Target, a bacterial SAM-dependent methyltransferase: MSGAPEEGTETLDELRAYDLKILQQRDGYRFSLDPLLLCAFSCLTEGGRGIDLGTGSGIIPLVLARRCPGSTFVGVEFQERMAHLAERNVHLNGLAERIAILREDVLGLRRRFPVSSFDLVLSNPPYRRRGTGKISPRAGRDDARHESTATLADFLESAKYLVKTTGRICFIYHPARLPELMAHAASLKLACLRLRLVHGTRTAPARMAMVEFAKGRRGDLEVLPPLVVRNDDYTYSAEVAELLGEYGPEGGYSTSEQ

Starting nanobody, numbered sequentially along the chain: QVQLQESGGGLVQAGGSLRLSCAASGQTSRILMAGWFRQAPGKEREFVALIIIRLGVTYYADSVQGRFTISRDNAETTVYLQMNSLKPEDTAVYYCAAGLKPASLSDERNKYWGQGTQVTVSS

This is the structural model for those sequences.
Amino acid sequence: MSGAPEEGTETLDELRAYDLKILQQRDGYRFSLDPLLLCAFSCLTEGGRGIDLGTGSGIIPLVLARRCPGSTFVGVEFQERMAHLAERNVHLNGLAERIAILREDVLGLRRRFPVSSFDLVLSNPPYRRRGTGKISPRAGRDDARHESTATLADFLESAKYLVKTTGRICFIYHPARLPELMAHAASLKLACLRLRLVHGTRTAPARMAMVEFAKGRRGDLEVLPPLVVRNDDYTYSAEVAELLGEYGPEGGYSTSEQ
Amino acid sequence: QVQLQESGGGLVQAGGSLRLSCAASGQTSRILMAGWFRQAPGKEREFVALIIIRLGVTYYADSVQGRFTISRDNAETTVYLQMNSLKPEDTAVYYCAAGLKPASLSDERNKYWGQGTQVTVSS
Repeated sequence: MSGAPEEGTETLDELRAYDLKILQQRDGYRFSLDPLLLCAFSCLTEGGRGIDLGTGSGIIPLVLARRCPGSTFVGVEFQERMAHLAERNVHLNGLAERIAILREDVLGLRRRFPVSSFDLVLSNPPYRRRGTGKISPRAGRDDARHESTATLADFLESAKYLVKTTGRICFIYHPARLPELMAHAASLKLACLRLRLVHGTRTAPARMAMVEFAKGRRGDLEVLPPLVVRNDDYTYSAEVAELLGEYGPEGGYSTSEQ
Repeated sequence: QVQLQESGGGLVQAGGSLRLSCAASGQTSRILMAGWFRQAPGKEREFVALIIIRLGVTYYADSVQGRFTISRDNAETTVYLQMNSLKPEDTAVYYCAAGLKPASLSDERNKYWGQGTQVTVSS
């Protein structure tokens, strides 16, 4: 399995804070800061089992495998090209005994796994405008014809099926869709335990929301202090700078924050 | 193509043990996960156990947790189900199934099944 980027169509990037090398499409989907924020927001017990719904290049499992020694992960990706890229990234980083990539629609996961299989279910689902069929810029233009029909609701329903009663579901998504997400979570009898909003700057409206759900229990929602990405002088906030380590913002991160 | 052959079924008294084997042939390097399902007369096929081959990570139905163990050989071509403390309700035809990595376009995930092996547990 080739670890070298395909000339003209791929790049090889580094996340030195995590000792990772990541193959990415040059002109297609490139990961943003959002996956890294979701990993930091997520709770995984040592030795736990995680699954990432819509794993793209595999960035979430890769980061979590570094952060959580002794844990294992499944990355799920519907698009064949992206699933192969994710598998190449797993092998490139020597993580093939910790991460499995499954090419599958989230709608099909109940045929692959028994109910309540995972300690942690994560997703940074593709962004779609309601009822238009248009794909958000983060989903990549080249793959619009081959996208799954799975909705935000389908992602959450699959997450409920997969998560253990002792486990957690962690999503990052657009704040505009929070009423829909919360209504569907309520209809599925999922408790919402934590909410954290992400703001580009202190005065900007929230651009992303991170939410934690659980099944089989009750709990009051805790709205966490906001995560602010940049200070007023546009340097990274202390929290984000620590998360990124020696990587500056000049790479793929700047495009996702708008 | 992958072909799966189960063996090791039989008649056993309650409290006893039995070991099932599922030997894979053909393009076995493509197998991502393998598992066991069972079907009792008049009932729907139900999940028993699953292993993600390369990870060694296992999953079990609640009804068999702690009594059954799924494993694989070092060559990753044979999957085993060790069944201990057997109960009459474990009586069923046991089927091996395999899924490939990454799954081919448009194909059903558990499209490779064995023919089944009978396990009968007498009371």

All structures and binding effects described here are computed predictions, and none is measured.

## Variant 1: M33F and L55I

Q: In the starting nanobody, our initial baseline, Met33 in CDR1 rests on target Phe113, and Leu55 in CDR2 lies along target Glu97 to Ala100. What do M33F and L55I do?

A: The variant is a far poorer predicted binder, with no reliable pose. Either replacement could be responsible, and the baseline stays.

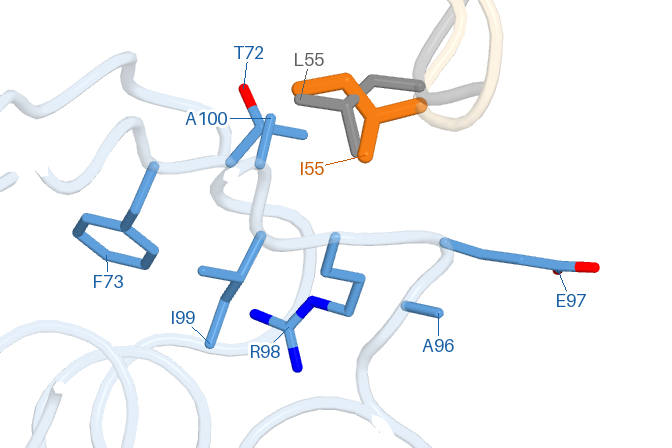
L55I near target Glu97 to Ala100, with the old side chain gray, the new one orange and target residues blue. Here and below, any dashes link polar atoms that lie close in one sampled model; some don't hold up in repeat predictions, and the text doesn't count them.

## Variant 2: L55I and G99L

Q: Binder Gly99 in CDR3 only grazes target Arg112. What if G99L accompanies L55I?

A: This pair makes a better predicted binder and becomes the baseline. Ile55 keeps target Glu97 to Ile99, while binder Leu99 packs against target Arg112, plausibly covering the arginine's nonpolar stem. Neither earns sole credit, but Ile55 is tolerated here, which casts suspicion on M33F in variant 1.

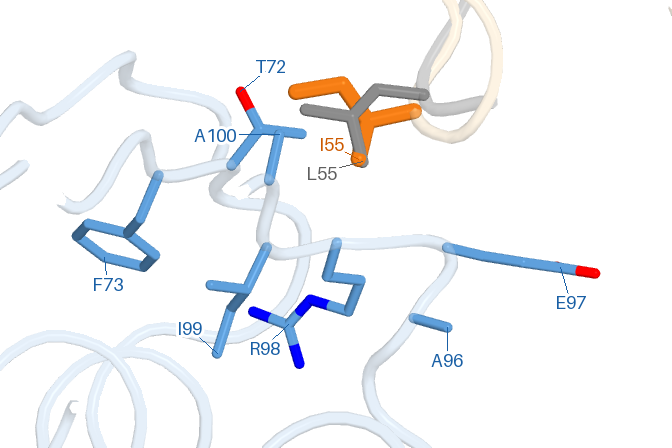
L55I beside target Glu97, Arg98, Ile99 and Ala100.

## Variant 3: M33W

Q: Binder Met33 now touches target Arg112 and Phe113. How does M33W fare?

A: It is a much poorer predicted binder, lacking a dependable pose, and is dropped. Both aromatics tried here accompany large losses, suggesting that the space suits a slim, flexible chain.

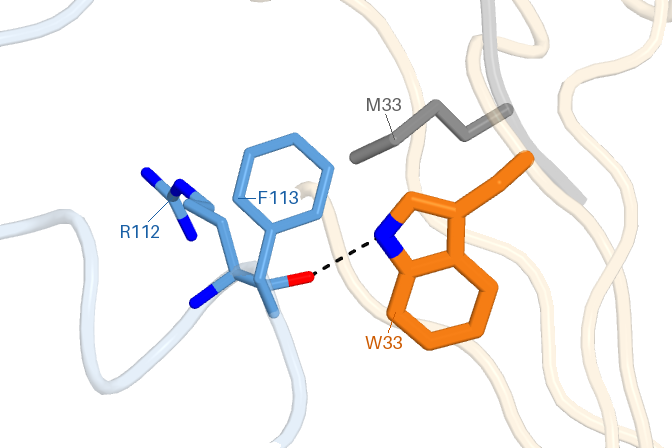
M33W with target Arg112 and Phe113.

## Variant 4: I55P and V57S

Q: In CDR2, Ile55 contacts target Glu97 to Ile99, and Val57 contacts target Arg49 and Thr72. What follows from I55P with V57S?

A: The result is a far poorer predicted binder with no trustworthy pose, so the baseline holds. Proline may distort the loop, or serine may offer too little surface.

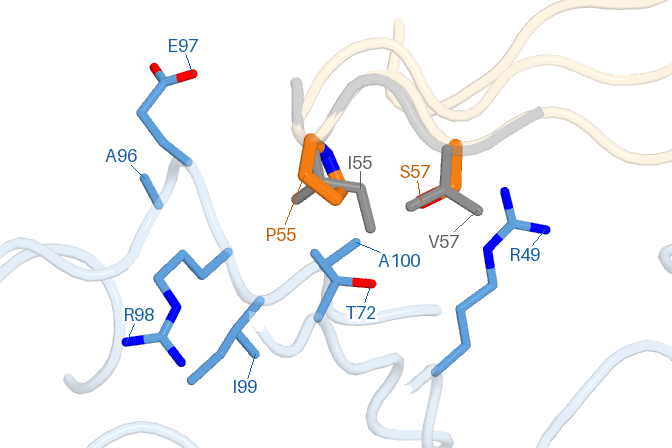
I55P and V57S near target Arg49, Thr72 and Glu97 to Ala100.

## Variant 5: L105V

Q: Leu105 in CDR3 packs against target Glu80 and hydrogen-bonds to it through the backbone. What does L105V change?

A: This single replacement yields a far better predicted binder, the new baseline. Val105 hardly reaches Glu80, and binder Lys101 loses its salt bridge to target Glu87. However, binder Leu32, Ile55 and Leu99 gain packing on target Ala100, Thr72 and Leu102, respectively. The shorter side chain may let the nanobody settle more snugly elsewhere.

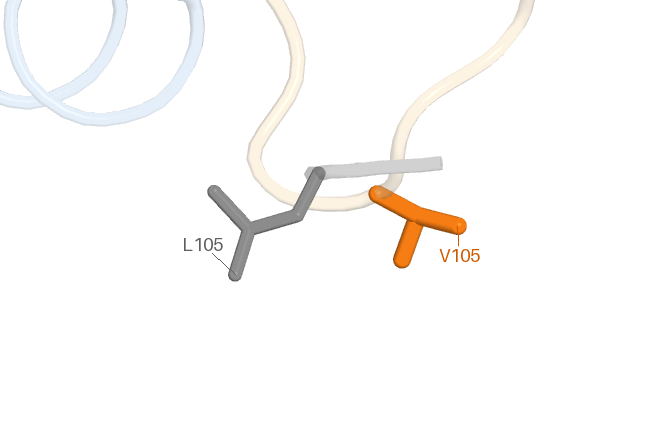
L105V, with the old binder laid onto the new pose and no target residue close enough to draw.

## Variant 6: L99F and S106R

Q: Binder Leu99 touches target Leu102 and Arg112, and binder Ser106 hydrogen-bonds to target Glu80. What about L99F with S106R?

A: The variant is a poorer predicted binder and is set aside. Phe99 retains only Arg112, and Arg106 merely brushes Glu80 despite their opposite charges. Binder Asp107 also ends up near Glu80, a possible source of repulsion.

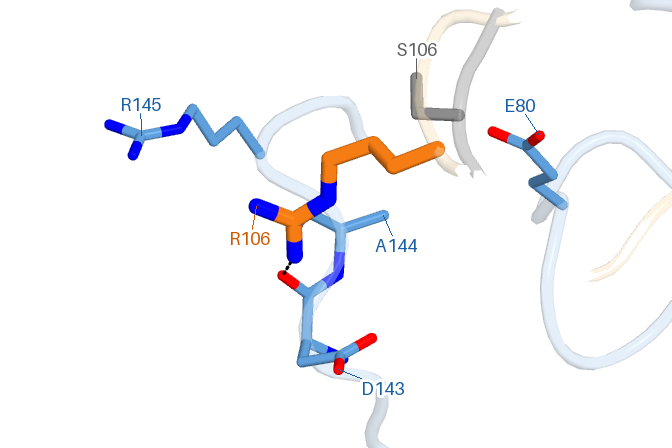
S106R with target Glu80 and Asp143 to Arg145.

## Variant 7: A103Y and S106G

Q: Ala103 in CDR3 skims target Glu80 and His84, while binder Ser106 hydrogen-bonds to Glu80. How do A103Y and S106G compare?

A: Together they give a poorer predicted binder, leaving the baseline unchanged. Tyr103 finds little to touch, and Gly106 lacks the hydrogen bond. Salt bridges form to target Glu87 and Arg112 but apparently cannot offset losses that include packing on target Thr72, Glu97 and Ala100.

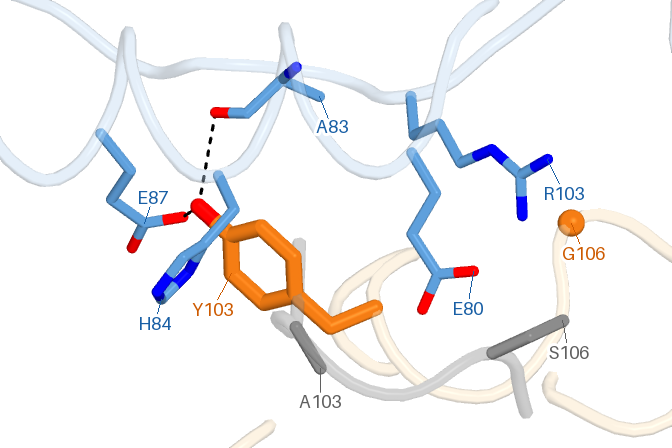
A103Y and S106G near target Glu80, Ala83, His84 and Glu87.

## Variant 8: V57N and D107G

Q: Binder Val57 sits against target Arg49 and Thr72, and Asp107 in CDR3 grazes target Glu80. What happens with V57N and D107G?

A: A much poorer predicted binder results, and it is discarded. The pose shifts, neither new residue holds a steady contact, and binder Pro102 leaves target His84. Glycine might loosen CDR3, though the two effects cannot be separated.

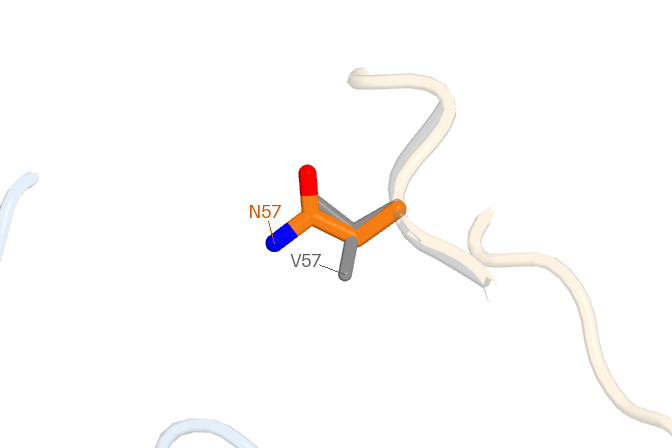
V57N, with the old binder laid onto the new pose and no target residue near enough to show.

## Variant 9: T58D and D107R

Q: The backbone of Thr58 in CDR2 hydrogen-bonds to target Arg49, while binder Asp107 scarcely meets target Glu80. What comes of T58D with D107R?

A: This is a poorer predicted binder, so the baseline stands. Asp58 keeps the backbone bond and adds a salt bridge to Arg49, while Arg107 finds no steady partner. Packing on target Thr72, Glu97 and Ala100 disappears again, perhaps outweighing the charge pairing.

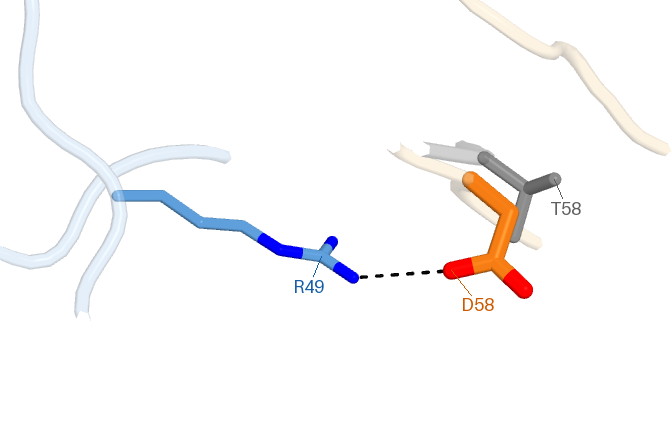
T58D beside target Arg49.

## Variant 10: L50F and P102V

Q: Leu50 in CDR2 touches target Phe113, and Pro102 in CDR3 nestles among target Ala83, His84, Ile101 and Arg103. What do L50F and P102V bring?

A: They produce a far poorer predicted binder and are not kept. Phe50 extends its contacts to target Arg112 and Pro114, but Val102 loses all four of proline's partners. The rigid proline ring may be what seats this loop.

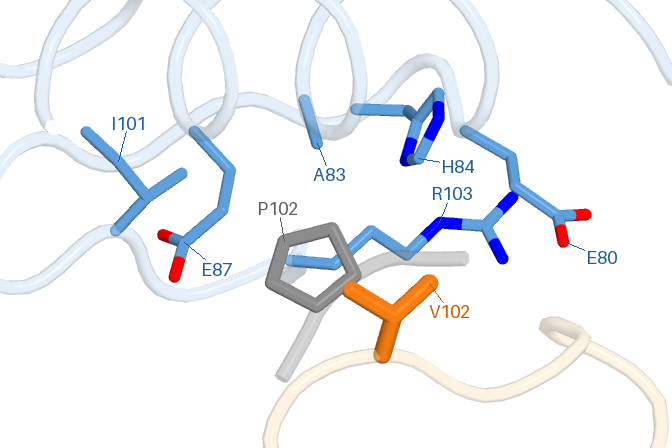
P102V near target Ala83, His84, Ile101 and Arg103.

## Variant 11: A34V and V57N

Q: Ala34 in CDR1 has no steady target contact, and binder Val57 packs on target Arg49 and Thr72. How does A34V with V57N perform?

A: The variant is a better predicted binder and takes over as baseline. Asn57 stays against Arg49 and hydrogen-bonds to Thr72, its amide suiting these polar neighbours. Val34 remains off the target, so any effect is probably indirect. Since V57N also appears in variant 8, either D107G hurts there or Val34 helps here, or both.

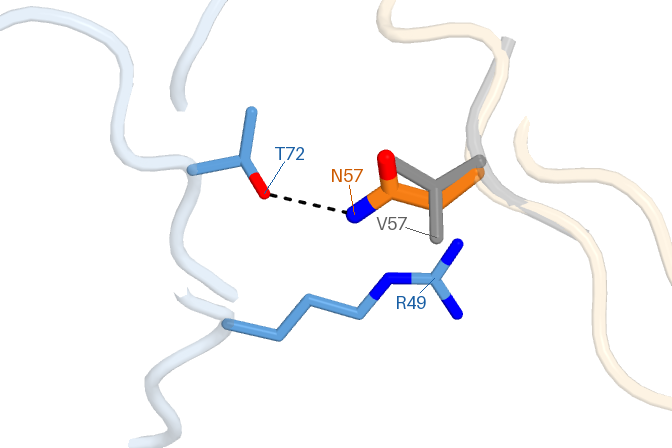
V57N with target Arg49 and Thr72.

## Variant 12: I55V and Y59V

Q: Binder Ile55 touches target Glu97 and Arg98, and Tyr59 in CDR2 covers target Phe113, Pro114, Ser117 and Phe118. What is the effect of I55V with Y59V?

A: With both, the nanobody is a far poorer predicted binder and has no reliable pose. The baseline remains. Both side chains shrink, and valine probably cannot span the patch that tyrosine covers.

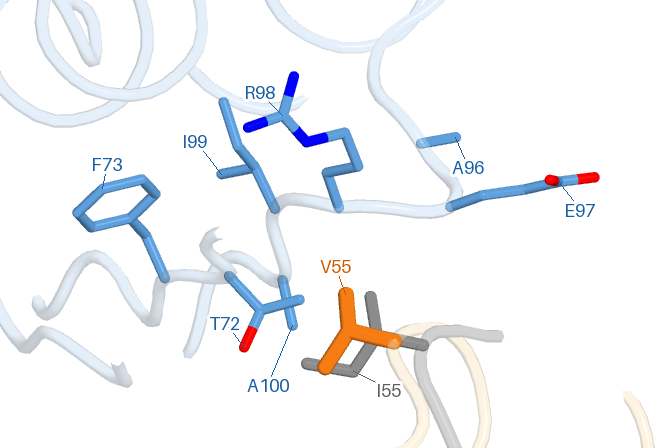
I55V near target Thr72, Glu97 and Arg98.

## Variant 13: P102D and S106L

Q: Binder Pro102 retains its place by target Ala83, His84, Ile101 and Arg103, while binder Ser106 now only brushes target Glu80. What about P102D with S106L?

A: This much poorer predicted binder is dropped. Neither new residue makes steady contact, and binder Ser104 leaves target His84. As in variant 10, losing proline may unseat CDR3, although neither variant isolates it.

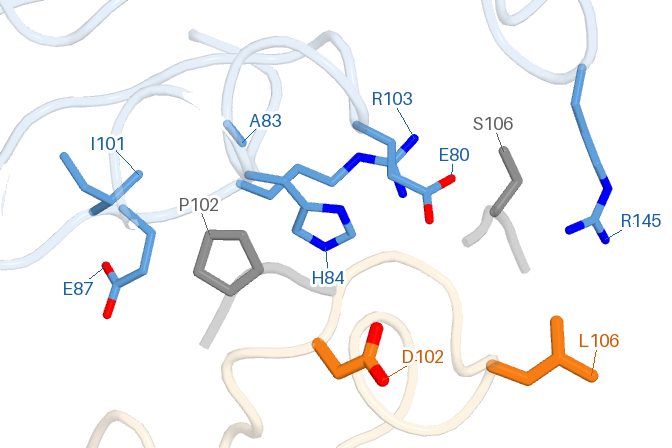
P102D and S106L near target Glu80, Ala83, His84 and Arg103.

## Variant 14: Y59F

Q: Binder Tyr59 lies over target Phe113, Pro114, Ser117 and Phe118. What does removing its hydroxyl with Y59F do?

A: The variant is about as good a predicted binder as the baseline, which keeps Tyr59. Phe59 makes the same contacts, suggesting that the ring does the work.

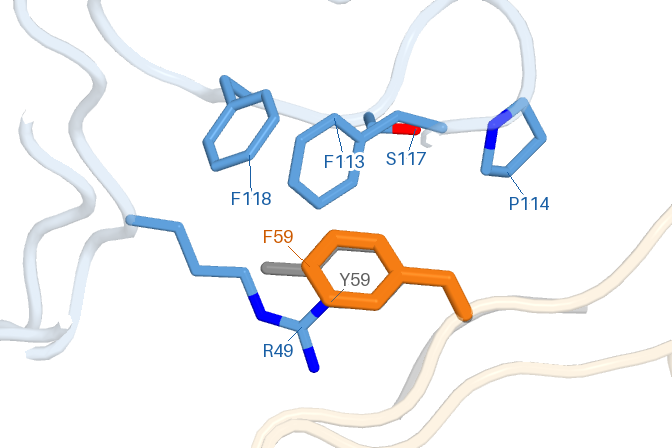
Y59F with target Phe113, Pro114, Ser117 and Phe118.

## Variant 15: Y59R and D107Q

Q: Binder Tyr59 occupies that same patch, and binder Asp107 has no steady target partner. How do Y59R and D107Q fare?

A: They make a far poorer predicted binder without a credible pose, and are not adopted. Charged arginine probably suits this largely nonpolar patch badly, though D107Q may contribute.

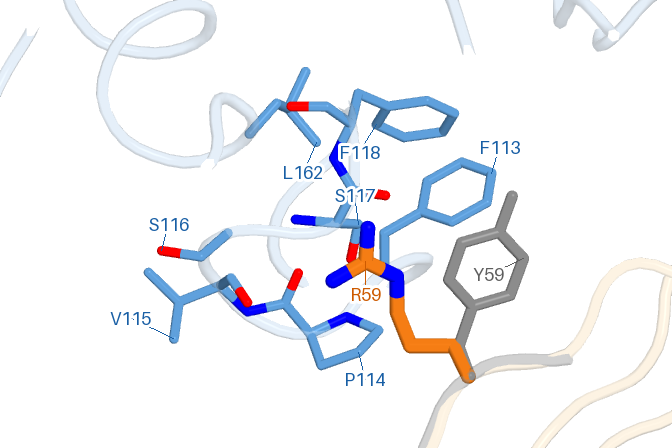
Y59R near target Phe113 to Phe118, with the variant laid onto the earlier design's pose.

## Variant 16: L32I and S104L

Q: Leu32 in CDR1 contacts target Ala100 and Leu102, and Ser104 in CDR3 contacts target His84. What follows from L32I with S104L?

A: The outcome is a much poorer predicted binder, and the baseline is retained. Leu104 still meets His84, but Ile32 loses Ala100. Binder Arg54 loses its salt bridge to target Glu97, and binder Pro102 leaves target Ile101. The altered shapes may disturb the fit across several loops.

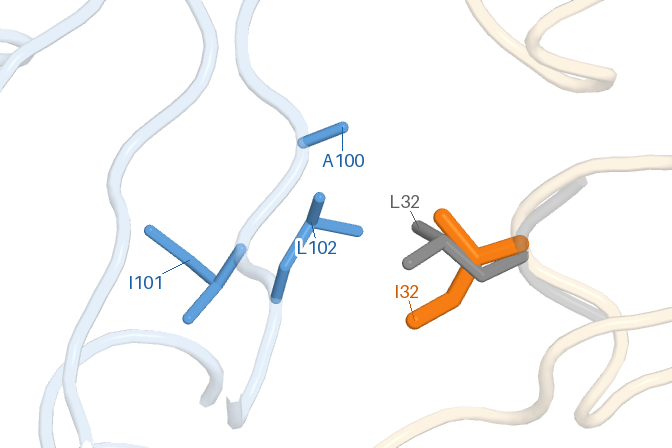
L32I beside target Ala100, Ile101 and Leu102.

## What this target wants

The best design is variant 11, carrying A34V, L55I, V57N, G99L and L105V. It is a far better predicted binder than the start, with a confidently modelled interface.

Final nanobody: QVQLQESGGGLVQAGGSLRLSCAASGQTSRILMVGWFRQAPGKEREFVALIIIRIGNTYYADSVQGRFTISRDNAETTVYLQMNSLKPEDTAVYYCAALLKPASVSDERNKYWGQGTQVTVSS

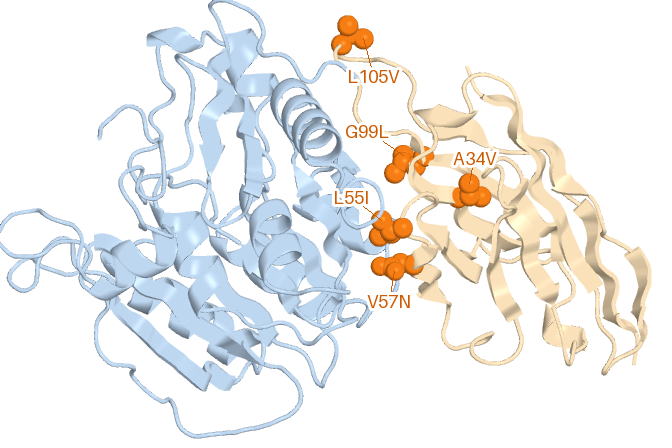
The whole final complex, with the target pale blue, the binder pale orange and side chains that differ from the start as orange spheres.

The predictions favor an aromatic ring at binder position 59 over the target's Phe113 to Phe118 patch, flanked by Leu50 and framework Phe47. They favor aliphatic side chains at binder positions 32, 55 and 99, against target Ala100 and Leu102, Glu97 and Arg98, and Arg112, respectively. In CDR3, they favor Pro102 by target Ala83 and His84, and valine over leucine at 105. The preferred polar links join binder Arg54 to target Glu97, Asn57 to target Thr72, and the Thr58 backbone to target Arg49.

The predictions argue against aromatics at binder position 33. Less certainly, because these replacements come in pairs, they argue against losing the ring at 59 or replacing Pro102, Ser106 or Asp107. They also discourage adding salt bridges at the cost of existing packing.